Engineer: The target is a DUF6514 family protein from Evtepia sp., possibly just one domain of it: MRKLLLGEADLTEWAGDPLTCRYQLLVRTTPPPVCCESYGISVEIVQTGEREEVWDLTVRPDRIQELAEQLIGGGVTPCSLRDIVEDWL
The starting binder is: MEKRYSFKIFVLYRYIRREFKKIQNKEQLEELKEIAKEEIKKLEEKPLSPKEQRKLYDAKNYLKRKLEKRQ

A model of the two together, with the target as the first chain:
Amino acid sequence: MRKLLLGEADLTEWAGDPLTCRYQLLVRTTPPPVCCESYGISVEIVQTGEREEVWDLTVRPDRIQELAEQLIGGGVTPCSLRDIVEDWL
Amino acid sequence: MEKRYSFKIFVLYRYIRREFKKIQNKEQLEELKEIAKEEIKKLEEKPLSPKEQRKLYDAKNYLKRKLEKRQ
Repeated sequence: MRKLLLGEADLTEWAGDPLTCRYQLLVRTTPPPVCCESYGISVEIVQTGEREEVWDLTVRPDRIQELAEQLIGGGVTPCSLRDIVEDWL
Repeated sequence: MEKRYSFKIFVLYRYIRREFKKIQNKEQLEELKEIAKEEIKKLEEKPLSPKEQRKLYDAKNYLKRKLEKRQ
């Protein structure tokens, strides 16, 4: 079970105070199929520690990369992660 | 009551995304942008908690990126 840094989005201009979202790739092997890596996404606000995680979104590296780029480019914060992911699937 | 407000932001987000997929020309795109602006403005006229403000911010930026990249 691994977490890999994907990027950060700086929302300080909007917030008026320091606010940085950190995005991480979540990697683990799922039982079916046991030999396959499964990818998820984590979003954390660095300054507060607020975090949301969604595991096992896809087994395709290209799909999770595409989702991550959309999340980072949009500056998605933890409270909206599940809503956006639900629509993405 | 607060669940209903959060649901309204979520419903707007899903509506705009679904209508965006149906766009066939620039006129339809501009109409959708105006609808989104009007609905977001209505949501902003209410007192919002910090969490609701972040949800609205996320929805605005995501929709903006989807609508502007379509050109």

Analyst: All the structures and binding effects here are predictions, so they may be mistaken.

Engineer: Judge the F10T/R14V variant, which changes the binder's first helix. The start has no reliable placement, so neither residue has known partners. Does predicted binding drop?

Analyst: Yes, it drops. The variant also lacks a dependable placement, so contacts cannot explain why. The start remains the parent sequence.

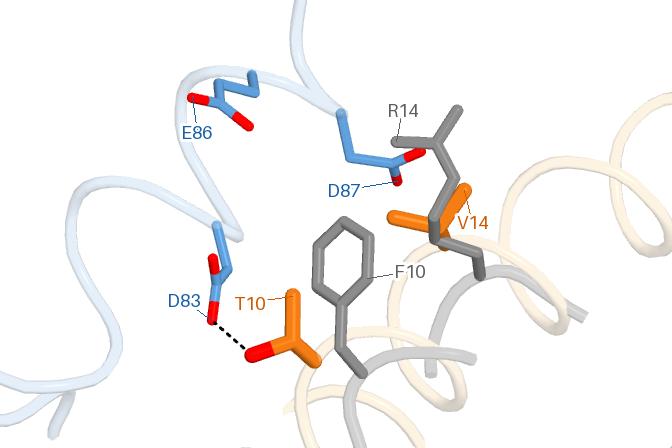
F10T/R14V near target D83, E86 and D87, with old side chains gray, new ones orange and target residues blue. Only one of the repeated predictions is pictured each time, with dashes for its possible hydrogen bonds; the description keeps to bonds found in a majority of the models.

Engineer: Statement: F10K/K66N, in the first and third helices of that unplaced binder, would impair recognition of the target. True?

Analyst: Not true; predicted recognition improves, and this becomes the parent sequence. K10 lies against target D83 and forms a salt bridge with target E86, while N66 grazes target G73 and G74. Lysine plausibly suits that acidic patch better than phenylalanine, though either mutation could contribute.

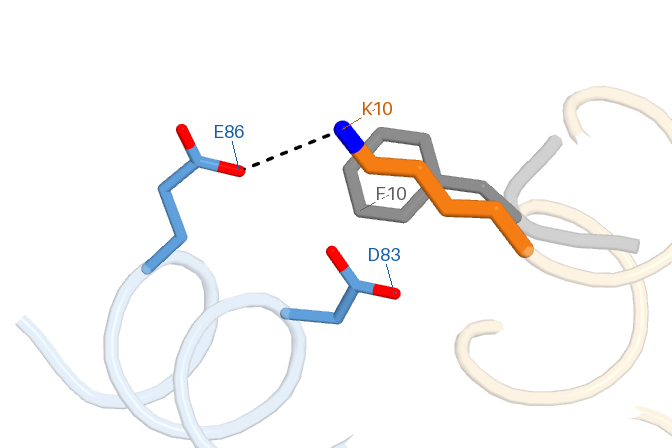
F10K beside target D83 and E86.

Engineer: Binder R14 rests on target D87, K64 pairs with target E13, and N66 skims the glycines. True or false: R14Y/K64A/N66D changes binding very little.

Analyst: False; predicted binding deteriorates sharply, and no reliable placement remains. Removing positive charges and adding a negative one probably works against this acidic surface.

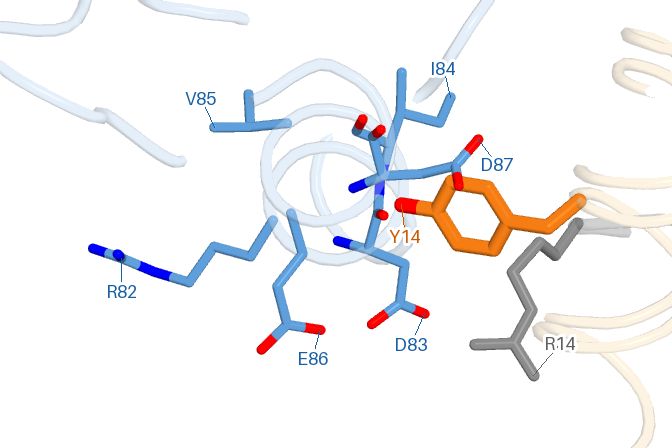
R14Y overlaid on the parent's pose, near target D83, E86 and D87.

Engineer: Binder Y13 and R17 lean on target I84, R17 also pairs with target D87, and N61 touches target W14. Could Y13H/R17E/N61G give a tighter hold?

Analyst: No, the predicted hold is much looser, with no trustworthy pose. Glutamate may repel target D87, and glycine may destabilize the third helix.

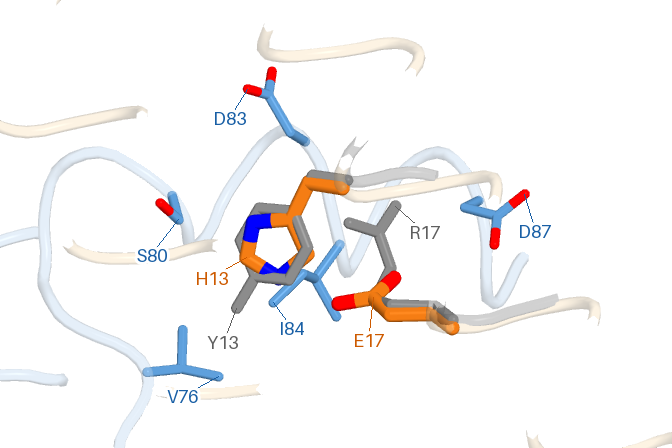
R17E and Y13H overlaid on the parent's pose, near target S80, I84 and D87.

Engineer: Binder Y62 covers target G74. R65 touches target G75 and hydrogen-bonds to the backbone of target D10 and G73. Would Y62E/R65S be a step backward?

Analyst: Yes, predicted binding worsens greatly, and the placement becomes uncertain. Glycines leave backbone exposed for a ring to cover or an arginine to bond with, and the replacements probably do neither well.

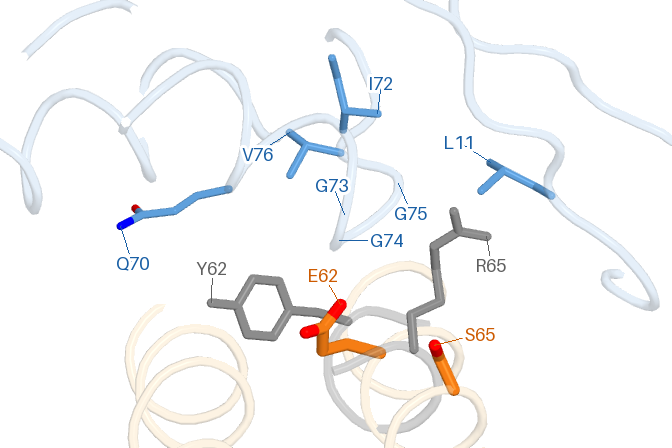
R65S and Y62E near target G73, G74 and G75.

Engineer: Judge K33E/Q53K/Y57F. Binder K33 and Q53 have no lasting target contacts, while Y57 touches target W14 and makes a backbone hydrogen bond with it. Does binding drop?

Analyst: No, predicted binding climbs a long way, making this the parent sequence. F57 lies against target E13 and W14, while E33 and K53 still lack steady partners. Binder R54 gains a hydrogen bond to target T77, and Y62 now touches and bonds to target Q70. The third helix may sit better, but no mutation can be credited alone.

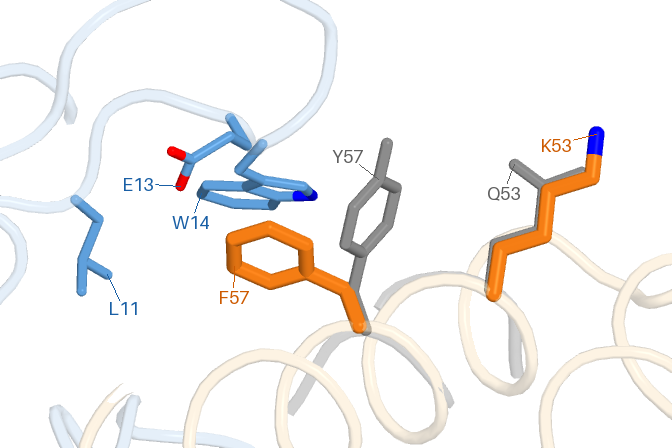
Y57F and Q53K near target L11, E13 and W14.

Engineer: Binder K10 and K64 form salt bridges with target E86 and E13, and N61 bonds to the backbone of target G75. Statement: K10H/N61H/K64H would impair recognition. True?

Analyst: True, predicted recognition is badly impaired. H10 touches target D83, H61 meets target L11, W14 and G75, and H64 meets target W14. The salt bridges and backbone bond vanish, as does binder R54's bond to target T77. Mostly neutral histidine apparently offers bulk without replacing those polar links.

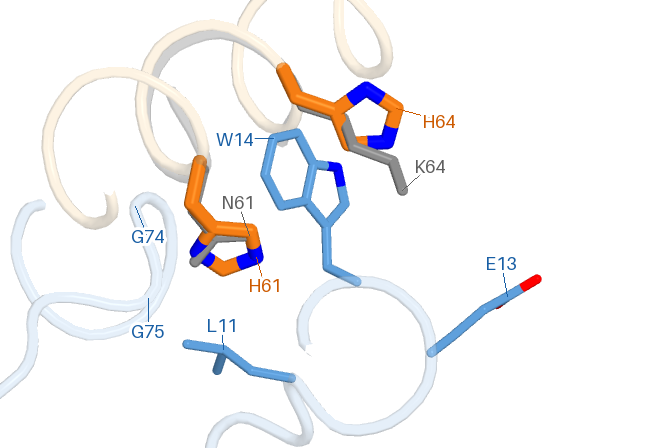
N61H and K64H near target E13, W14 and G75.

Engineer: Binder R54 touches target W14 and C79, pairs with E50 and bonds to T77. Binder D58 sits against target T77 and S80, hydrogen-bonding to both. True or false: R54H/D58Y changes binding very little.

Analyst: False; predicted binding deteriorates severely, leaving no dependable pose. Histidine lacks arginine's reach, and tyrosine is probably too bulky where aspartate fits against the target's hydroxyl groups.

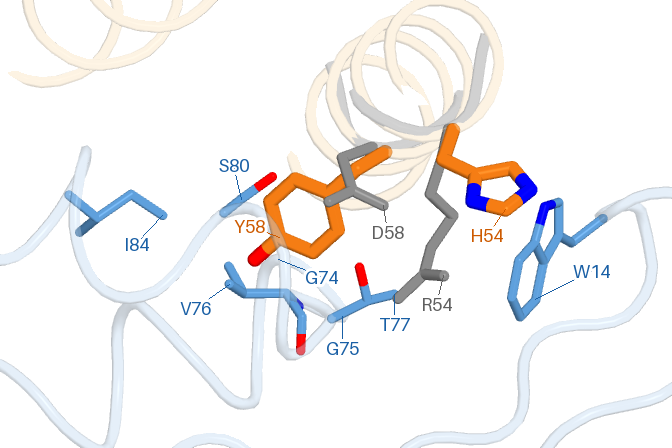
R54H and D58Y overlaid on the parent's pose, near target W14, T77 and S80.

Engineer: Could R54Y/N61S tighten the hold? It replaces that same arginine and the asparagine bonded to target G75.

Analyst: No, the predicted hold is far looser, again without a reliable placement. Tyrosine cannot form a salt bridge with target E50, and serine may fall short of the target backbone.

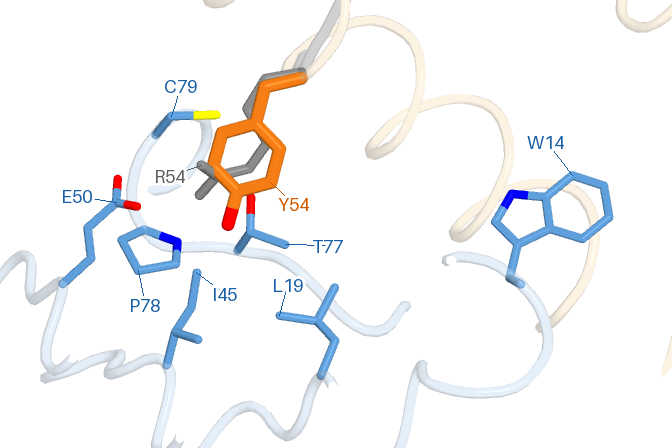
R54Y near target W14, E50, T77 and C79.

Engineer: Binder R65 now bonds to the backbone of target D10, I72 and G73, and N66 only brushes target G73 and G74. Would R65A/N66I be a step backward?

Analyst: Yes, predicted binding worsens drastically, and no convincing pose survives. Alanine's side chain cannot make those bonds, a likelier cause than altering N66's faint contact.

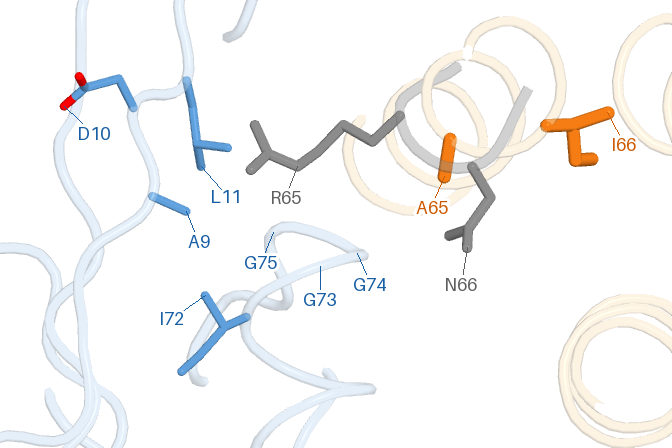
R65A and N66I overlaid on the parent's pose, near target D10, I72 and G73.

Engineer: Judge K10E/F57L/K64F. The binder's lysines pair with target E86 and E13, and F57 rests on target E13 and W14. Does binding drop?

Analyst: Yes, it drops in the prediction. L57 keeps the same neighbors, but E10 and F64 have no stable partners, and binder R18 loses its salt bridge to target D87. Binder R54 gains one to target E13, which seemingly cannot offset the lost charge pairs.

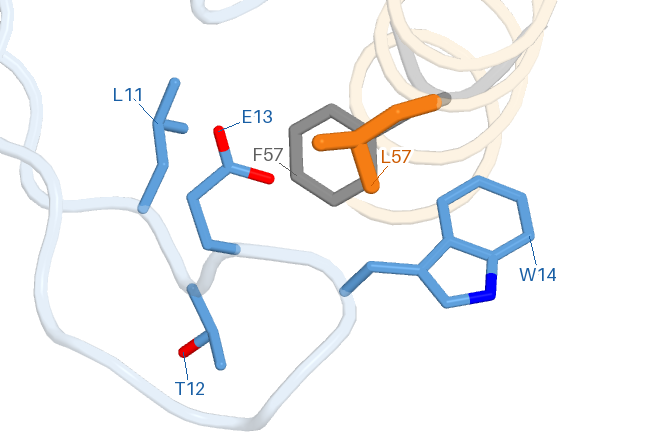
F57L beside target E13 and W14.

Engineer: Statement: R17E/F57L would impair recognition. True? Binder R17 meets target I84 and D87, and F57 meets target E13 and W14.

Analyst: True, predicted recognition suffers heavily, and the pose is no longer reliable. The previous variant stayed placed with L57, whereas both E17 variants lose their placement. That suggests repulsion from target D87.

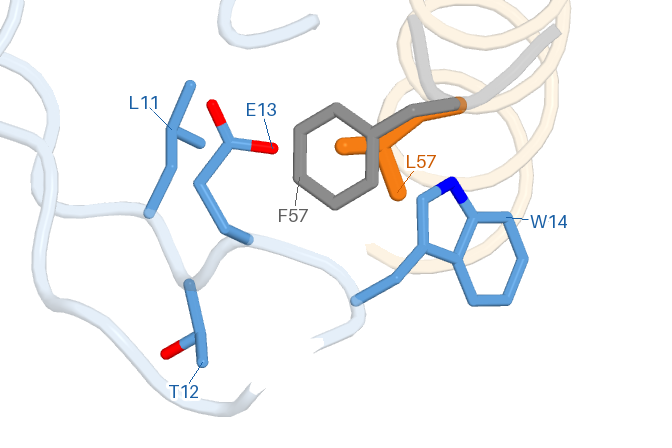
F57L near target L11, T12, E13 and W14.

Engineer: True or false: R17N/K64Y, replacing that arginine and the lysine paired with target E13, changes binding very little.

Analyst: False; predicted binding deteriorates. N17 hydrogen-bonds to target Q70 and D87 but leaves I84, and Y64 finds no steady partner. Binder R54 also lets go of target W14 and T77. Neutral hydrogen bonds seem an incomplete substitute for the salt bridges.

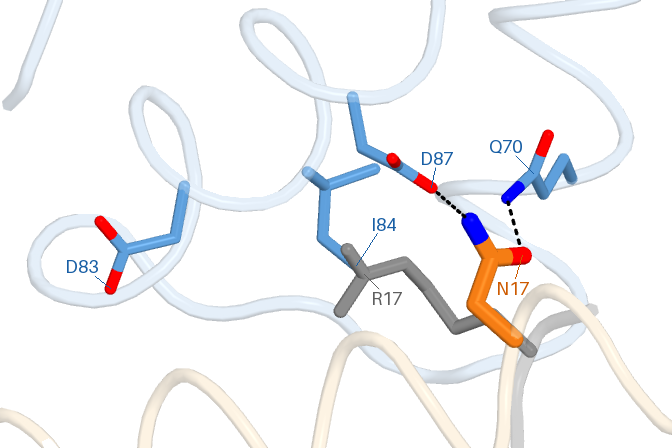
R17N near target Q70, I84 and D87.

Engineer: Binder K3 sits in a loop without lasting target contact, and Y13 leans on target I84. Could K3Q/Y13F give a tighter hold?

Analyst: Yes, a tighter hold is predicted, and this becomes the parent sequence. F13 still leans on target I84, and Q3 remains unpartnered. Dropping the hydroxyl may suit that nonpolar neighbor, but the unchanged contacts leave the gain unexplained.

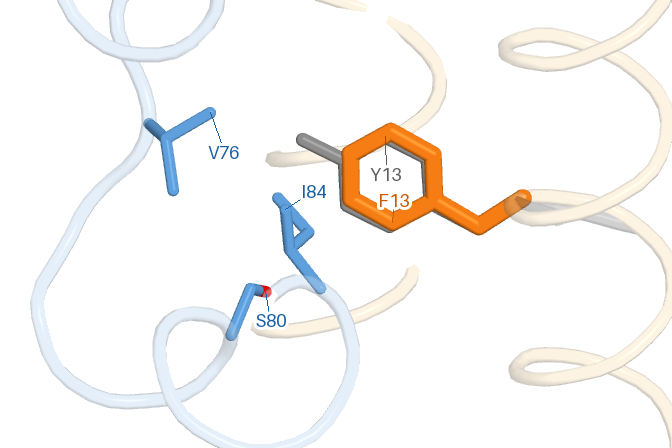
Y13F near target V76, S80 and I84.

Engineer: Binder K10 touches target D83 and pairs with E86. Binder K55 touches target C79 and pairs with D83. Would K10R/K55E be a step backward?

Analyst: No, the prediction is more like standing still, so the parent sequence stays. R10 takes over the salt bridge to target D83, and E55 just grazes target C79. Binder F13 gains contact with target S80, and N61 bonds to the backbone of target G75. These gains may balance the losses.

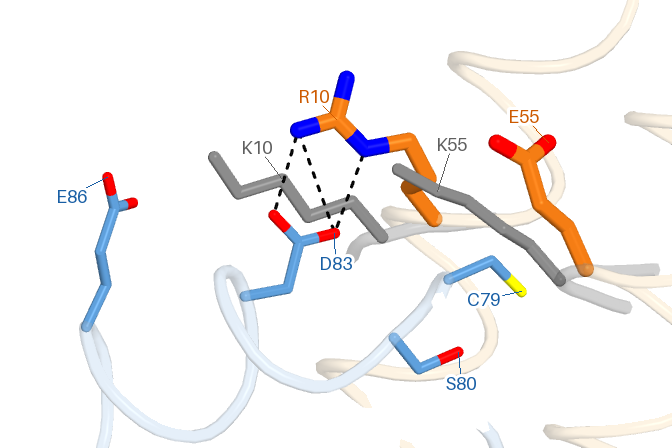
K10R and K55E near target C79, D83 and E86.

Engineer: Judge R14P/R65Y. Binder R14 pairs with target D87, while R65 bonds to the backbone of target D10 and G73 and covers G74 and G75. Does binding drop?

Analyst: Yes, predicted binding drops steeply, and the pose shifts. P14 touches target D87 without a salt bridge. Y65 bonds to the backbone of target E69 and lies against Q70, G73 and G74, while binder Y62 leaves target G74 and V76. Proline may distort the first helix, and tyrosine probably cannot reproduce arginine's bonding.

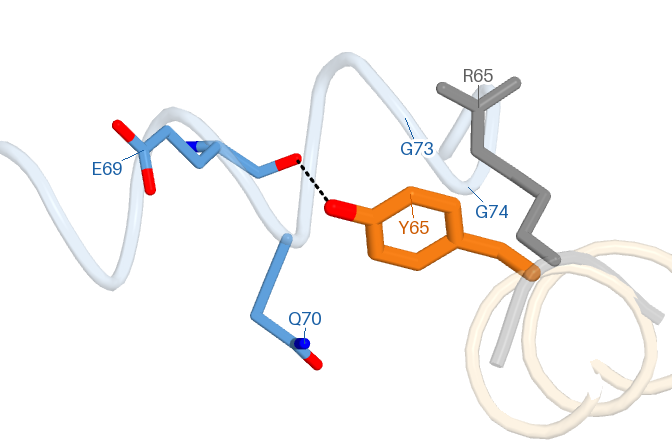
R65Y near target E69, Q70, G73 and G74, with the old binder overlaid on the new pose.

Engineer: Binder K55 meets target C79 and D83, D58 bonds to target T77 and S80, and K69 touches target G73. Statement: K55M/D58S/K69T would impair recognition. True?

Analyst: True, predicted recognition is greatly impaired. M55 keeps only target C79, and T69 loses steady contact. S58 retains its hydrogen bonds but sits less snugly against target S80. Binder K10 loses its salt bridge to target E86, and Y62 leaves target Q70. Since an earlier variant tolerated losing K55, the other mutations seem likelier causes.

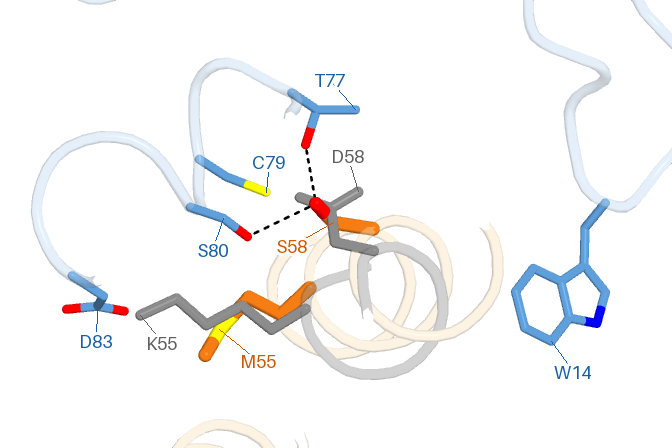
D58S and K55M near target T77, C79, S80 and D83.

Engineer: True or false: D58G/R65K changes binding very little. It replaces the aspartate on target T77 and S80 and the arginine bonded to target D10 and G73.

Analyst: False; predicted binding deteriorates sharply. G58 hardly reaches target T77 and S80. K65 keeps the bond to target D10 and contact with G74, but loses G73 and G75. Binder Y62 again leaves target Q70. Charge alone may not replace arginine's branched hydrogen-bonding tip, though the glycine could also account for the decline.

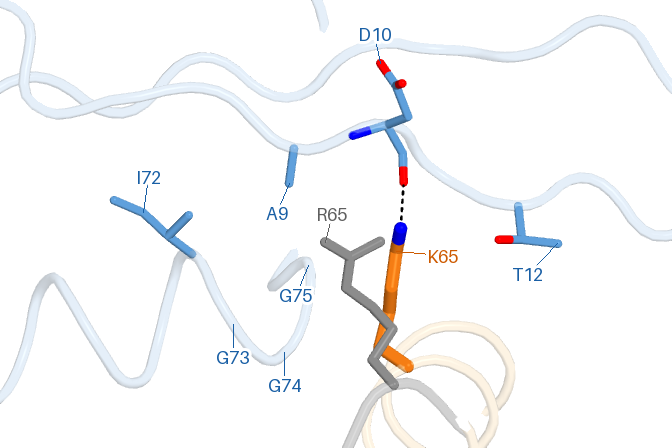
R65K near target D10, G73 and G74.

Engineer: Could R17H/R65L tighten the hold? Binder R17 meets target I84 and D87, and R65 makes those same backbone bonds.

Analyst: No, the predicted hold is much looser. H17 keeps target I84 and hydrogen-bonds to Q70 and D87, without a salt bridge. L65 touches target G73 and G74 but makes no hydrogen bonds, and binder Y62 leaves target Q70. Both replacements probably give up too much polar interaction.

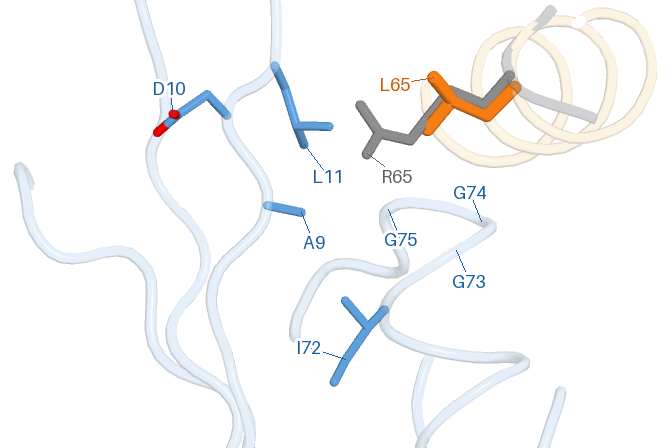
R65L near target D10, G73, G74 and G75.

Engineer: Which design comes out best overall?

Analyst: The one carrying F10K/K66N, K33E/Q53K/Y57F and K3Q/Y13F. It is predicted to bind far better than the start, with a confidently modelled interface: MEQRYSFKIKVLFRYIRREFKKIQNKEQLEELEEIAKEEIKKLEEKPLSPKEKRKLFDAKNYLKRNLEKRQ

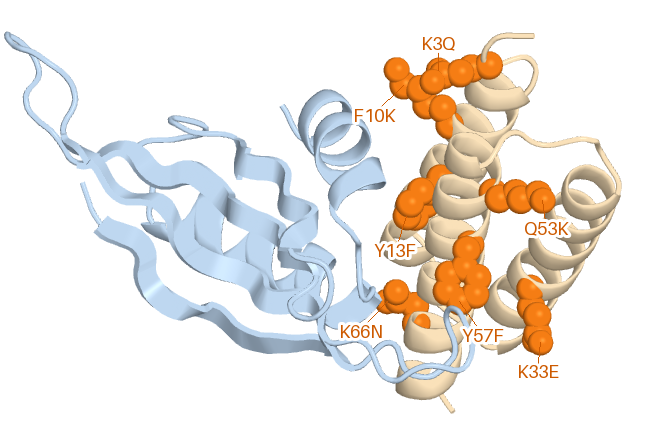
The final complex, with the target pale blue, the binder pale orange and side chains differing from the start as orange spheres.

Engineer: What does this target want from a binder?

Analyst: On the binder's first helix, the predictions favor positive side chains at 10, 14, 17 and 18, facing target D83, E86 and D87, with phenylalanine at 13 against target I84.

On the third helix, they favor R54 reaching target E50, F57 against target W14, and compact D58 bonding to target T77 and S80. Around the target's glycine-rich turn, they favor Y62 covering G74 and bonding to Q70, R65 bonding to exposed backbone, and K69 beside G73. Position 55 appears more forgiving.

Mutations always came in groups, so individual roles are inferred. Still, the predictions argue against acids at 10 or 17, proline or glycine in the contacting helices, and replacing R54, D58, N61, K64 or R65.